Mutating a minibinder against a cytochrome P460 domain protein

The surface the binder covers is a patchwork of loops, strands and a helical stretch on a cytochrome P460 domain-containing protein from Myxococcia. The binder is a helical miniprotein of 67 residues. All structures and binding outcomes here are computed, and none comes from an assay.

Target sequence, possibly one domain of the protein: MPRERKRQRLRHRRGSEEAQVVAAACGAGGGGGGGAGGVADSLPVEVTEASFDCILDGTKVRRFYVKNLLDDLAASVAVAEGEAPLPYPRGTLLQLVPFEAMVKREVGFSEETNDWEFFALLPTDEGTEIATRGNDAVNFLGDTCFECHSAAANNDFVCETDNGCVSLPTPAEVIITLQEADPRCE

Starting binder: MDFTPEQRKRLAEISRRMLMLFFEILKENGYDVDKEYEAFEEYFKQNPDKILTMEDVQRVKDEVEAQ

Predicted structure:
């Protein structure tokens, strides 16, 4: 683990704020490792507009929120916290902001992205609209989510401090505001 | 990227909806973004089929700050 994450800065959010802003549009994650997959790991993960809900209902890990679409939240959180090895398990949903998500699909979904599917979302008080999805998903600025996240290939495509992902101009307090003001949360 | 005219129009509308929602959230949460909100609202009226880029966003923000 990077030294910055070990130095209580996470409790005070001082030493890693610029790096976490870098991860804002690109996502988040943690340490390396491989796992053995079974037949169940190849079963499809269905992702629809109903799969996305209030970001605050997830489990917060550092700056991002973790859910699992397949009832195994504990496994996803353990990977995010560094208690279990990468990659993230099937069904893991990660969000830094309500407008974007990455979902770990079934084994074999996409070798190029280590089975991650990227999403650009429109969260409204009526629910979630999927604006774009997949390996060619683009955010509202026309940039592909995959291109930015490919800098973090050695971290299971999750952008955090020291993963080489591009800095974002969005301050940390704005990110928190977007999370807390998610219109799907009422 | 090669988009059909229909895809380009759809992506342009998505850009508008997401960015205006982003500013609406900030405005409702105490950020002083009224000038940016009005500038981007006018930008989209003048550019209904334009897929927004980071360069476009920065250009509009720079024009607002120069005022």
């Amino acid at each position: 683990m990077p030294r910055e994450r070990k130095r209580q800065r996470l409790r005070h959010r001082r030493g890693s704020e610029e790096a976490q802003v870098v991860a804002a549009a690109c996502g988040a994650g943690g340490g390396g490792g491989g796992g053995a997959g079974g037949v169940a790991d190849s079963l499809p993960v269905e992702v629809t507009e109903a799969s996305f809900d209030c970001i605050l209902d997830g489990t917060k890990v550092r700056r991002f929120y973790v859910k699992n679409l397949l009832d195994d939240l504990a496994a996803s959180v353990a990977v995010a916290e560094g208690e279990a090895p990468l990659p993230y398990p099937r069904g893991t949903l990660l969000q830094l902001v309500p407008f974007e998500a990455m979902v770990k699909r079934e084994v074999g979904f996409s070798e190029e992205t280590n089975d991650w599917e990227f999403f650009a979302l429109l969260p409204t008080d009526e629910g979630t609209e999927i604006a774009t999805r997949g390996n060619d998903a683009v955010n509202f600025l026309g940039d592909t989510c995959f291109e930015c996240h490919s800098a973090a290939a050695n971290n299971d495509f999750v952008c955090e401090t020291d993963n080489g992902c591009v800095s974002l101009p969005t301050p940390a307090e704005v990110i928190i505001t977007l999370q807390e003001a998610d219109p799907r949360c009422e | 990227m090669d988009f059909t005219p229909e895809q380009r129009k759809r992506l342009a509308e998505i850009s508008r909806r997401m960015l205006m929602l982003f500013f609406e959230i900030l405005k409702e949460n105490g950020y002083d973004v009224d000038k940016e909100y009005e500038a981007f609202e006018e930008y989209f009226k003048q550019n209904p089929d334009k897929i927004l880029t980071m360069e476009d966003v920065q250009r509009v923000k720079d024009e607002v700050e120069a005022q």

The binder's first helix lies along target residues A131, L122, F99, F140 and L178, while its L52 and M54 rest on the target's L141. Each mutant is compared with the parent sequence, meaning the best design so far, and its mutations are carried forward only where stated. Mutations always belong to the binder.

Bottom line on I25F: poorer predicted binding. I25, in the first helix, packs against the target's L178, and the phenylalanine mutant has no reliable pose. A rigid ring may be too bulky against this target helix.

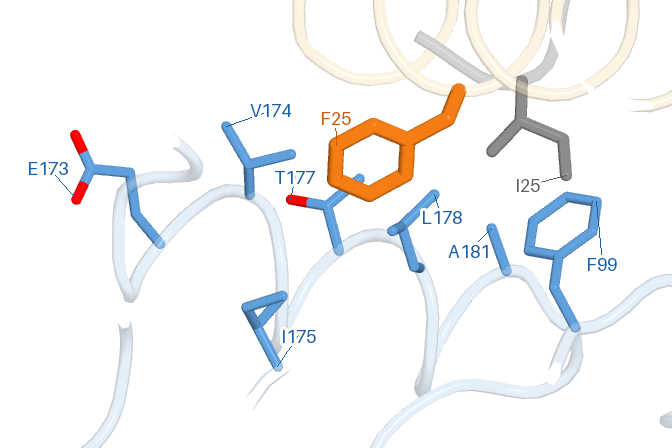
I25F overlaid on the parent pose near T177, L178 and A181, with the old side chain gray, the new one orange and target residues blue. Only one of the repeated predictions is pictured each time, with dashes for its possible hydrogen bonds; some don't hold up in repeat predictions, and the text doesn't count them.

Bearing the R17H substitution, the binder is predicted to bind the target less strongly. From the first helix, R17 lies against the target's L122 and forms a salt bridge with its E129. The mutant cannot be placed confidently. Histidine is shorter and mostly uncharged, so it probably cannot keep that bridge.

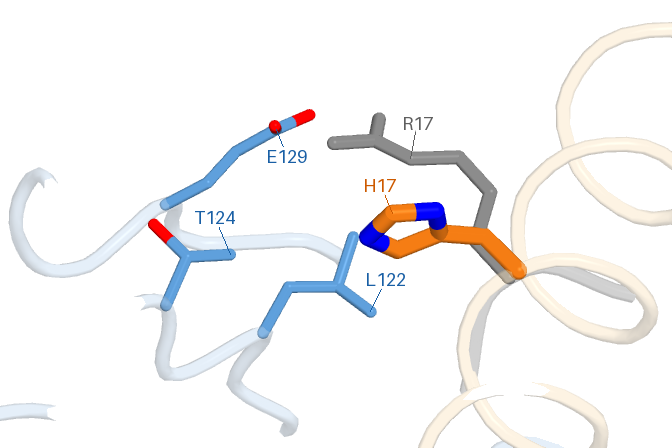
R17H overlaid on the parent pose beside target L122 and E129.

S15Q, R17K and F22M together likely make a looser binder than the parent sequence. All sit in the first helix, where S15 hydrogen-bonds to the backbone of target F140 and F22 meets target L178. Lysine keeps the charge at 17 with less reach, and methionine gives up a ring, but with the pose uncertain no single mutation can be blamed.

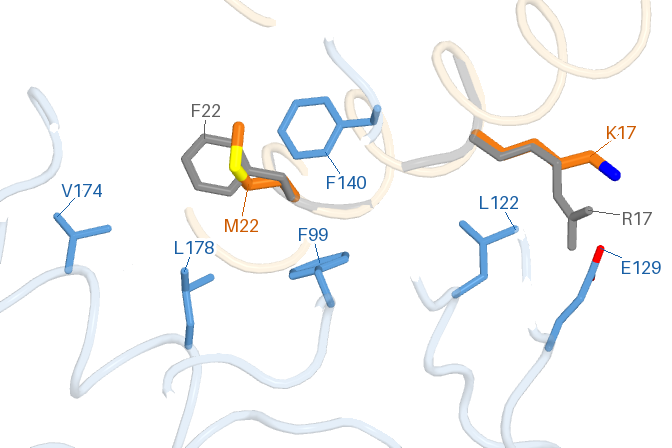
F22M and R17K overlaid on the parent pose near target L122, E129 and L178.

Bottom line on M54I: much poorer predicted binding. M54, in the third helix, leans on the target's L141, and the mutant yields no dependable pose. Isoleucine is also hydrophobic, but branching next to the backbone may suit this spot less than a flexible chain does.

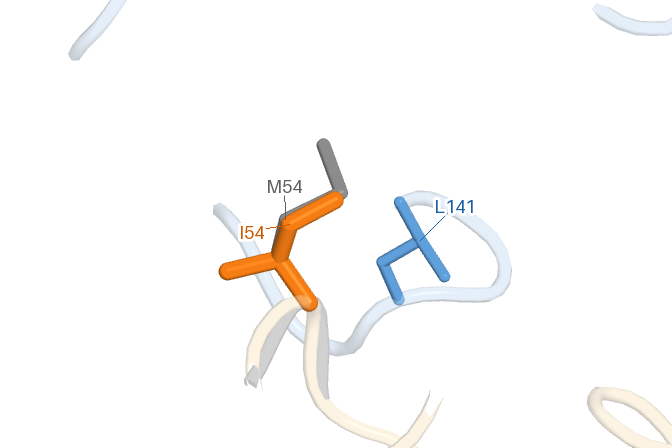
M54I overlaid on the parent pose beside target L141.

Bearing L11F, I14V and S15E in its first helix, the binder is expected to bind far less strongly. In the parent, L11 grazes the target's T132 and V138, and I14 covers its A131. The mutant's placement is unresolved. Added bulk at 11, thinner packing at 14 or a negative charge facing target backbone at 15 could each contribute.

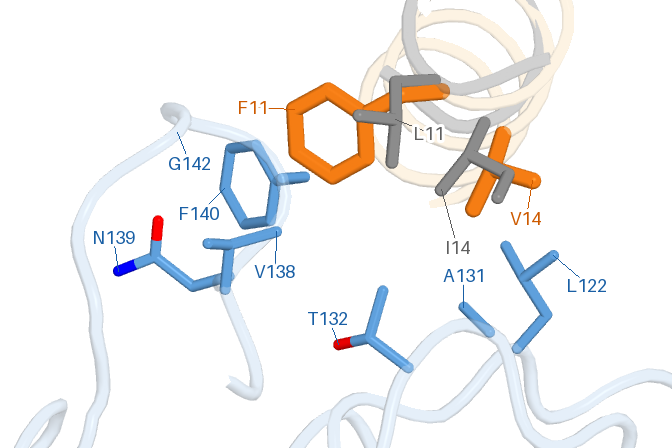
L11F and I14V overlaid on the parent pose near target A131, T132 and V138.

F22L with L52M likely makes a much looser binder. F22 loses the ring that meets target L178, and L52, a loop residue on target L141, becomes more flexible. No convincing complex emerges. Both replacements are hydrophobic, which suggests that shape matters at one or both sites.

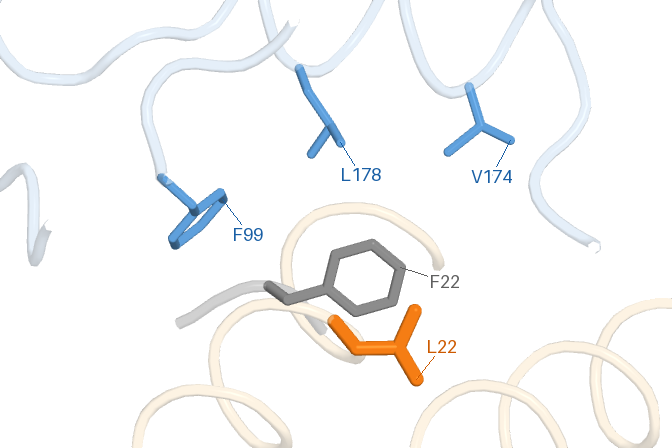
F22L overlaid on the parent pose near target F99, V174 and L178.

Bottom line on T53I: greatly improved predicted binding. T53, in the loop before the third helix, only brushes the target's L141, and I53 makes no lasting target contact. The whole pose shifts, however. The binder's F3 now packs against target D136 and T144 and its L11 against V138, while M54 leaves L141. The effect seems indirect, and the contacts at 53 do not explain it. T53I is carried forward.

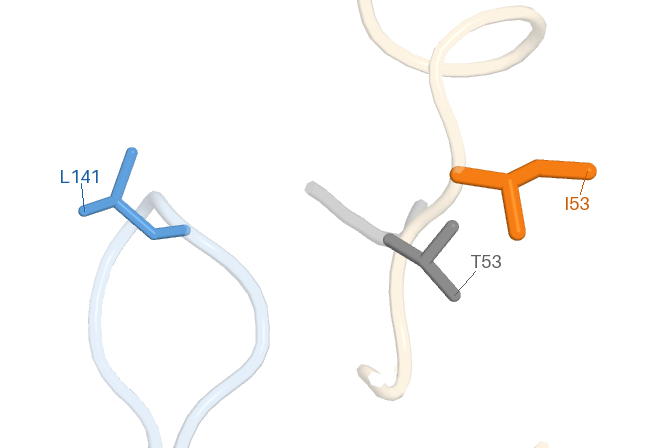
T53I beside target L141.

Bearing L19Y, L21G and F40M, the binder is predicted to bind far less strongly. In the parent's first helix, L19 touches target F140 and L21 covers F99 and P123. F40, in the second helix, sits against target F140, L141 and P169. The mutant has no trustworthy pose. Glycine removes a side chain and tends to destabilize helices, though either other mutation could also disturb this hydrophobic cluster.

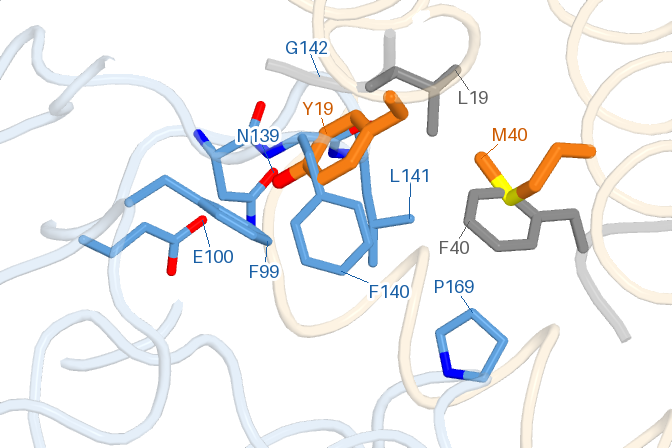
F40M and L19Y overlaid on the parent pose near target F140, L141 and P169.

S15R, F22E and F40L likely make the binder much looser than the parent sequence. S15 now hydrogen-bonds to the target backbone at N139 and G142, and F22 nestles among target F99, F140, T170, V174 and L178. The mutant cannot be docked with confidence. Burying glutamate in that oily pocket looks costly, but a long arginine at 15 and the lost ring at 40 may share the responsibility.

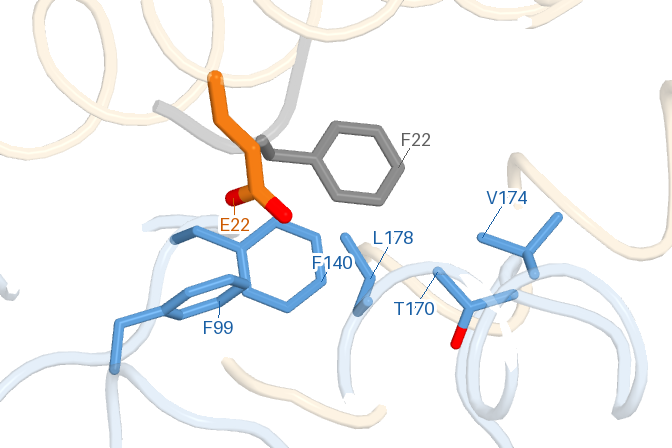
F22E overlaid on the parent pose among target F99, F140, V174 and L178.

Bottom line on R17Q, E36P and Y43F: much poorer predicted binding. In the parent's second helix, E36 skims the target around P171, and Y43 packs on target L141 and P169 while hydrogen-bonding to D143. The mutations remove the charge that pairs with target E129, put proline into a helix and delete the tyrosine hydroxyl. No reliable pose remains, and their effects cannot be separated.

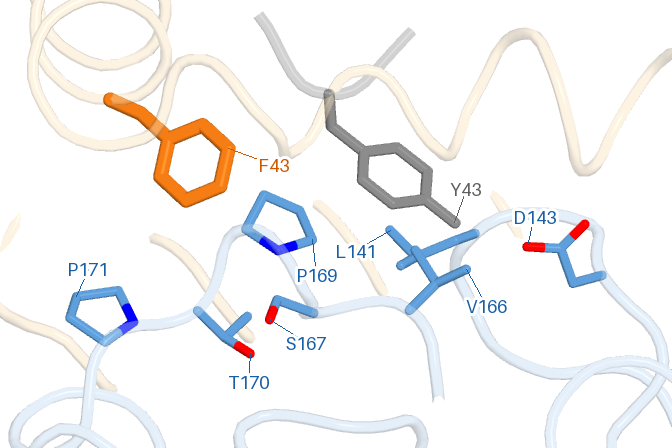
Y43F overlaid on the parent pose near target L141, D143 and P169.

Bearing the F44Y substitution, the binder is predicted to bind more strongly. F44, in the second helix, makes only glancing contact with target L141, whereas Y44 hydrogen-bonds to that residue's backbone. The added hydroxyl probably satisfies an exposed polar group on the target loop, outweighing the loss of contact between binder A39 and target P169. F44Y joins the parent sequence.

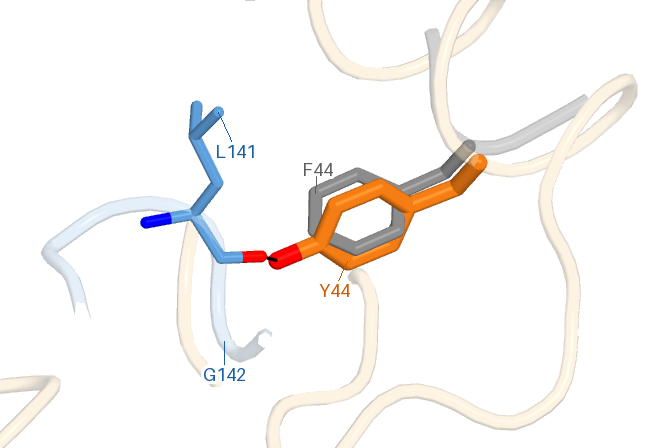
F44Y beside target L141 and G142.

L21M likely leaves the binder neither tighter nor looser. Methionine keeps leucine's contact with target P123 but not with F99. Elsewhere the binder's L19 gains contact with target F140, and its F22 loses F99. These exchanges apparently balance, and the parent keeps L21.

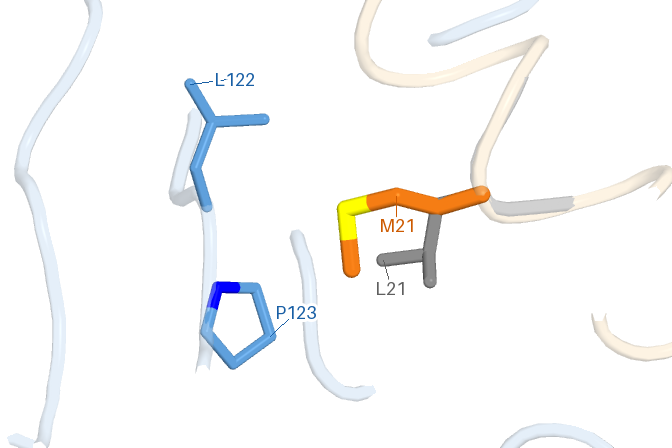
L21M near target L122 and P123, with the parent overlaid on the mutant's pose.

Bottom line on L11H, Y31L and K50R: much poorer predicted binding. L11 packs on target V138. Y31, in the loop after the first helix, lies on target E173, V174 and T177, hydrogen-bonding to T177 and the E173 backbone. K50, in the next loop, forms a salt bridge with target D143. Leucine cannot make those hydrogen bonds and arginine reshapes the charged tip, but without a credible pose the cause stays open.

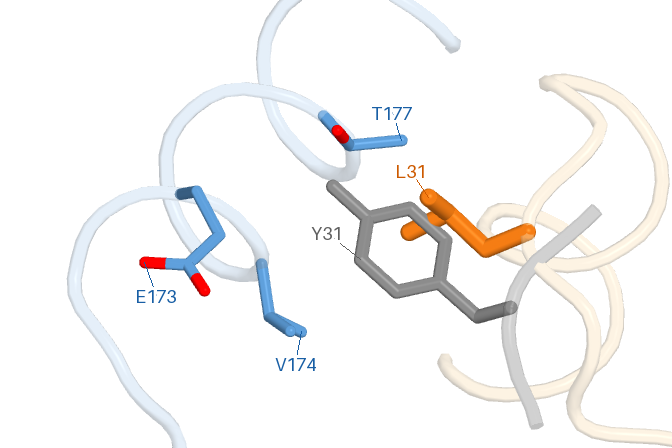
Y31L overlaid on the parent pose near target E173, V174 and T177.

Bearing F3I, R17L and L21I, the binder is expected to bind less strongly. F3, near the N terminus, packs on target D136 and T144, but I3 hardly reaches D136. L17 holds neither L122 nor E129 of the target, and I21 leaves P123, only grazing F99 and L122. Contact thins at every mutated site, so the loss may be shared.

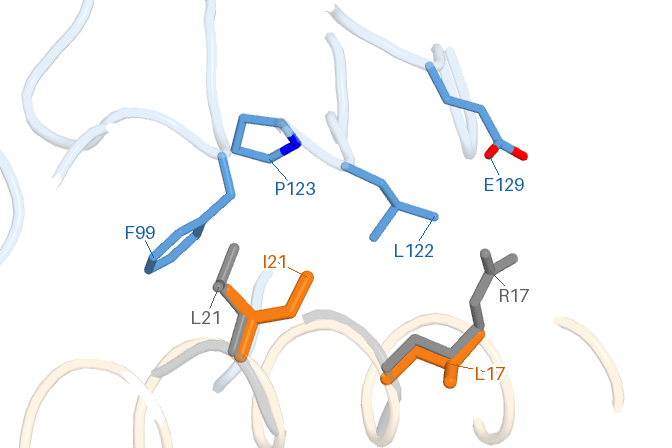
L21I and R17L near target F99, L122, P123 and E129.

L11H, S15V and Y31L together likely make a tighter binder. H11 extends leucine's contact with target V138 to T132 and D136, a partly polar patch that may suit histidine. V15 trades serine's backbone hydrogen bonds for packing on target V138, F140 and G142. L31 stays on target V174 and T177 without tyrosine's hydrogen bonds. The binder's E36 also settles onto target P171 and V174, while its L52 leaves G142. L11H and Y31L appeared with K50R on this same parent and fared much worse, so S15V may help, K50R may hurt, or both. All three mutations are kept.

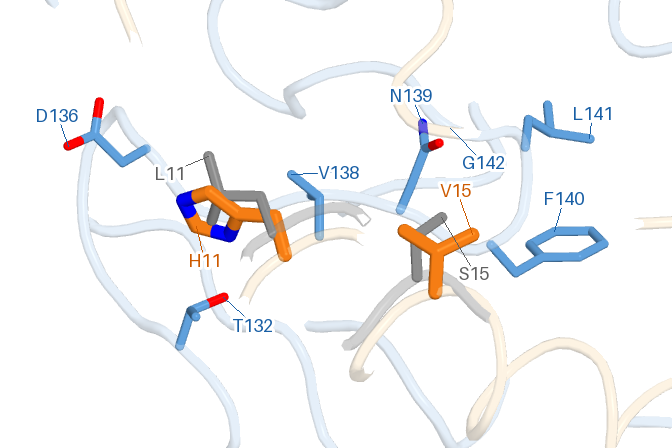
S15V and L11H near target T132, D136, V138 and F140.

Bottom line on M18Q with I51V: improved predicted binding. M18, midway along the first helix, packs on target F99, A120, V138, N139 and F140. Q18 retains F99 and F140 and hydrogen-bonds to the backbones of F99 and L121, so an amide plausibly suits the polar groups within this hydrophobic patch. In the loop, V51 preserves isoleucine's packing and backbone hydrogen bond with target G142 and adds V138. The binder's L21 gains target P183, while its M1 loses T144 and its V15 loses G142. Neither mutation can be credited alone, and both are kept.

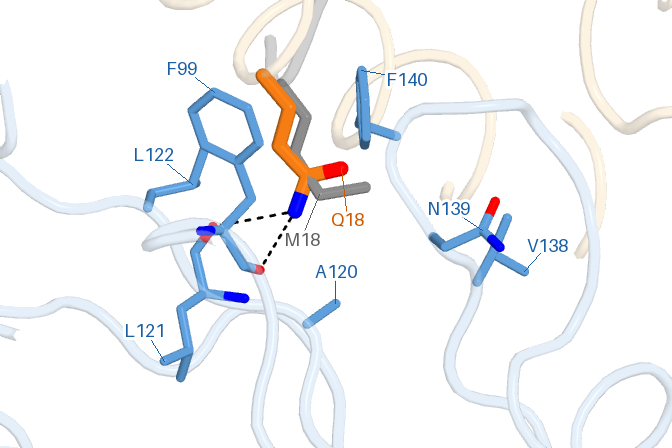
M18Q among target F99, A120, L121 and F140.

The best design overall carries L11H, S15V, M18Q, Y31L, F44Y, I51V and T53I. It has a confidently modelled interface and is predicted to bind far better than the start.

Final binder: MDFTPEQRKRHAEIVRRQLMLFFEILKENGLDVDKEYEAFEEYYKQNPDKVLIMEDVQRVKDEVEAQ

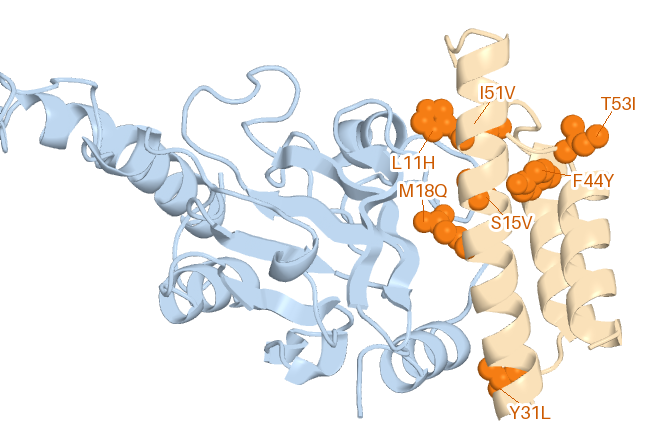
The whole final complex, with the target pale blue, the binder pale orange and side chains that differ from the start as orange spheres.

Against this target, the predictions favor well-fitted hydrophobic side chains over F99, F140, L141, V174 and L178. The binder supplies aromatics at 22 and 40, isoleucine at 25, and leucine or methionine at 21. Toward one end, its F3, H11 and V15 gather around target V138, with I14 on A131. At the other, its L31 covers target V174 and T177.

The favored polar residues have definite partners: binder R17 with target E129, Y43 and K50 with D143, Y44 with the L141 backbone, and Q18 with the F99 and L121 backbones. The backbone of binder V51 pairs with target G142, and isoleucine is preferred at 53 despite making no steady contact.

The predictions argue most directly against phenylalanine at 25, histidine at 17 and isoleucine at 54, each tried alone. On weaker evidence from combined mutations, they also disfavor other replacements for R17, giving up the rings at 3, 22 or 40, long polar side chains at 15, and glycine or proline in the contacting helices.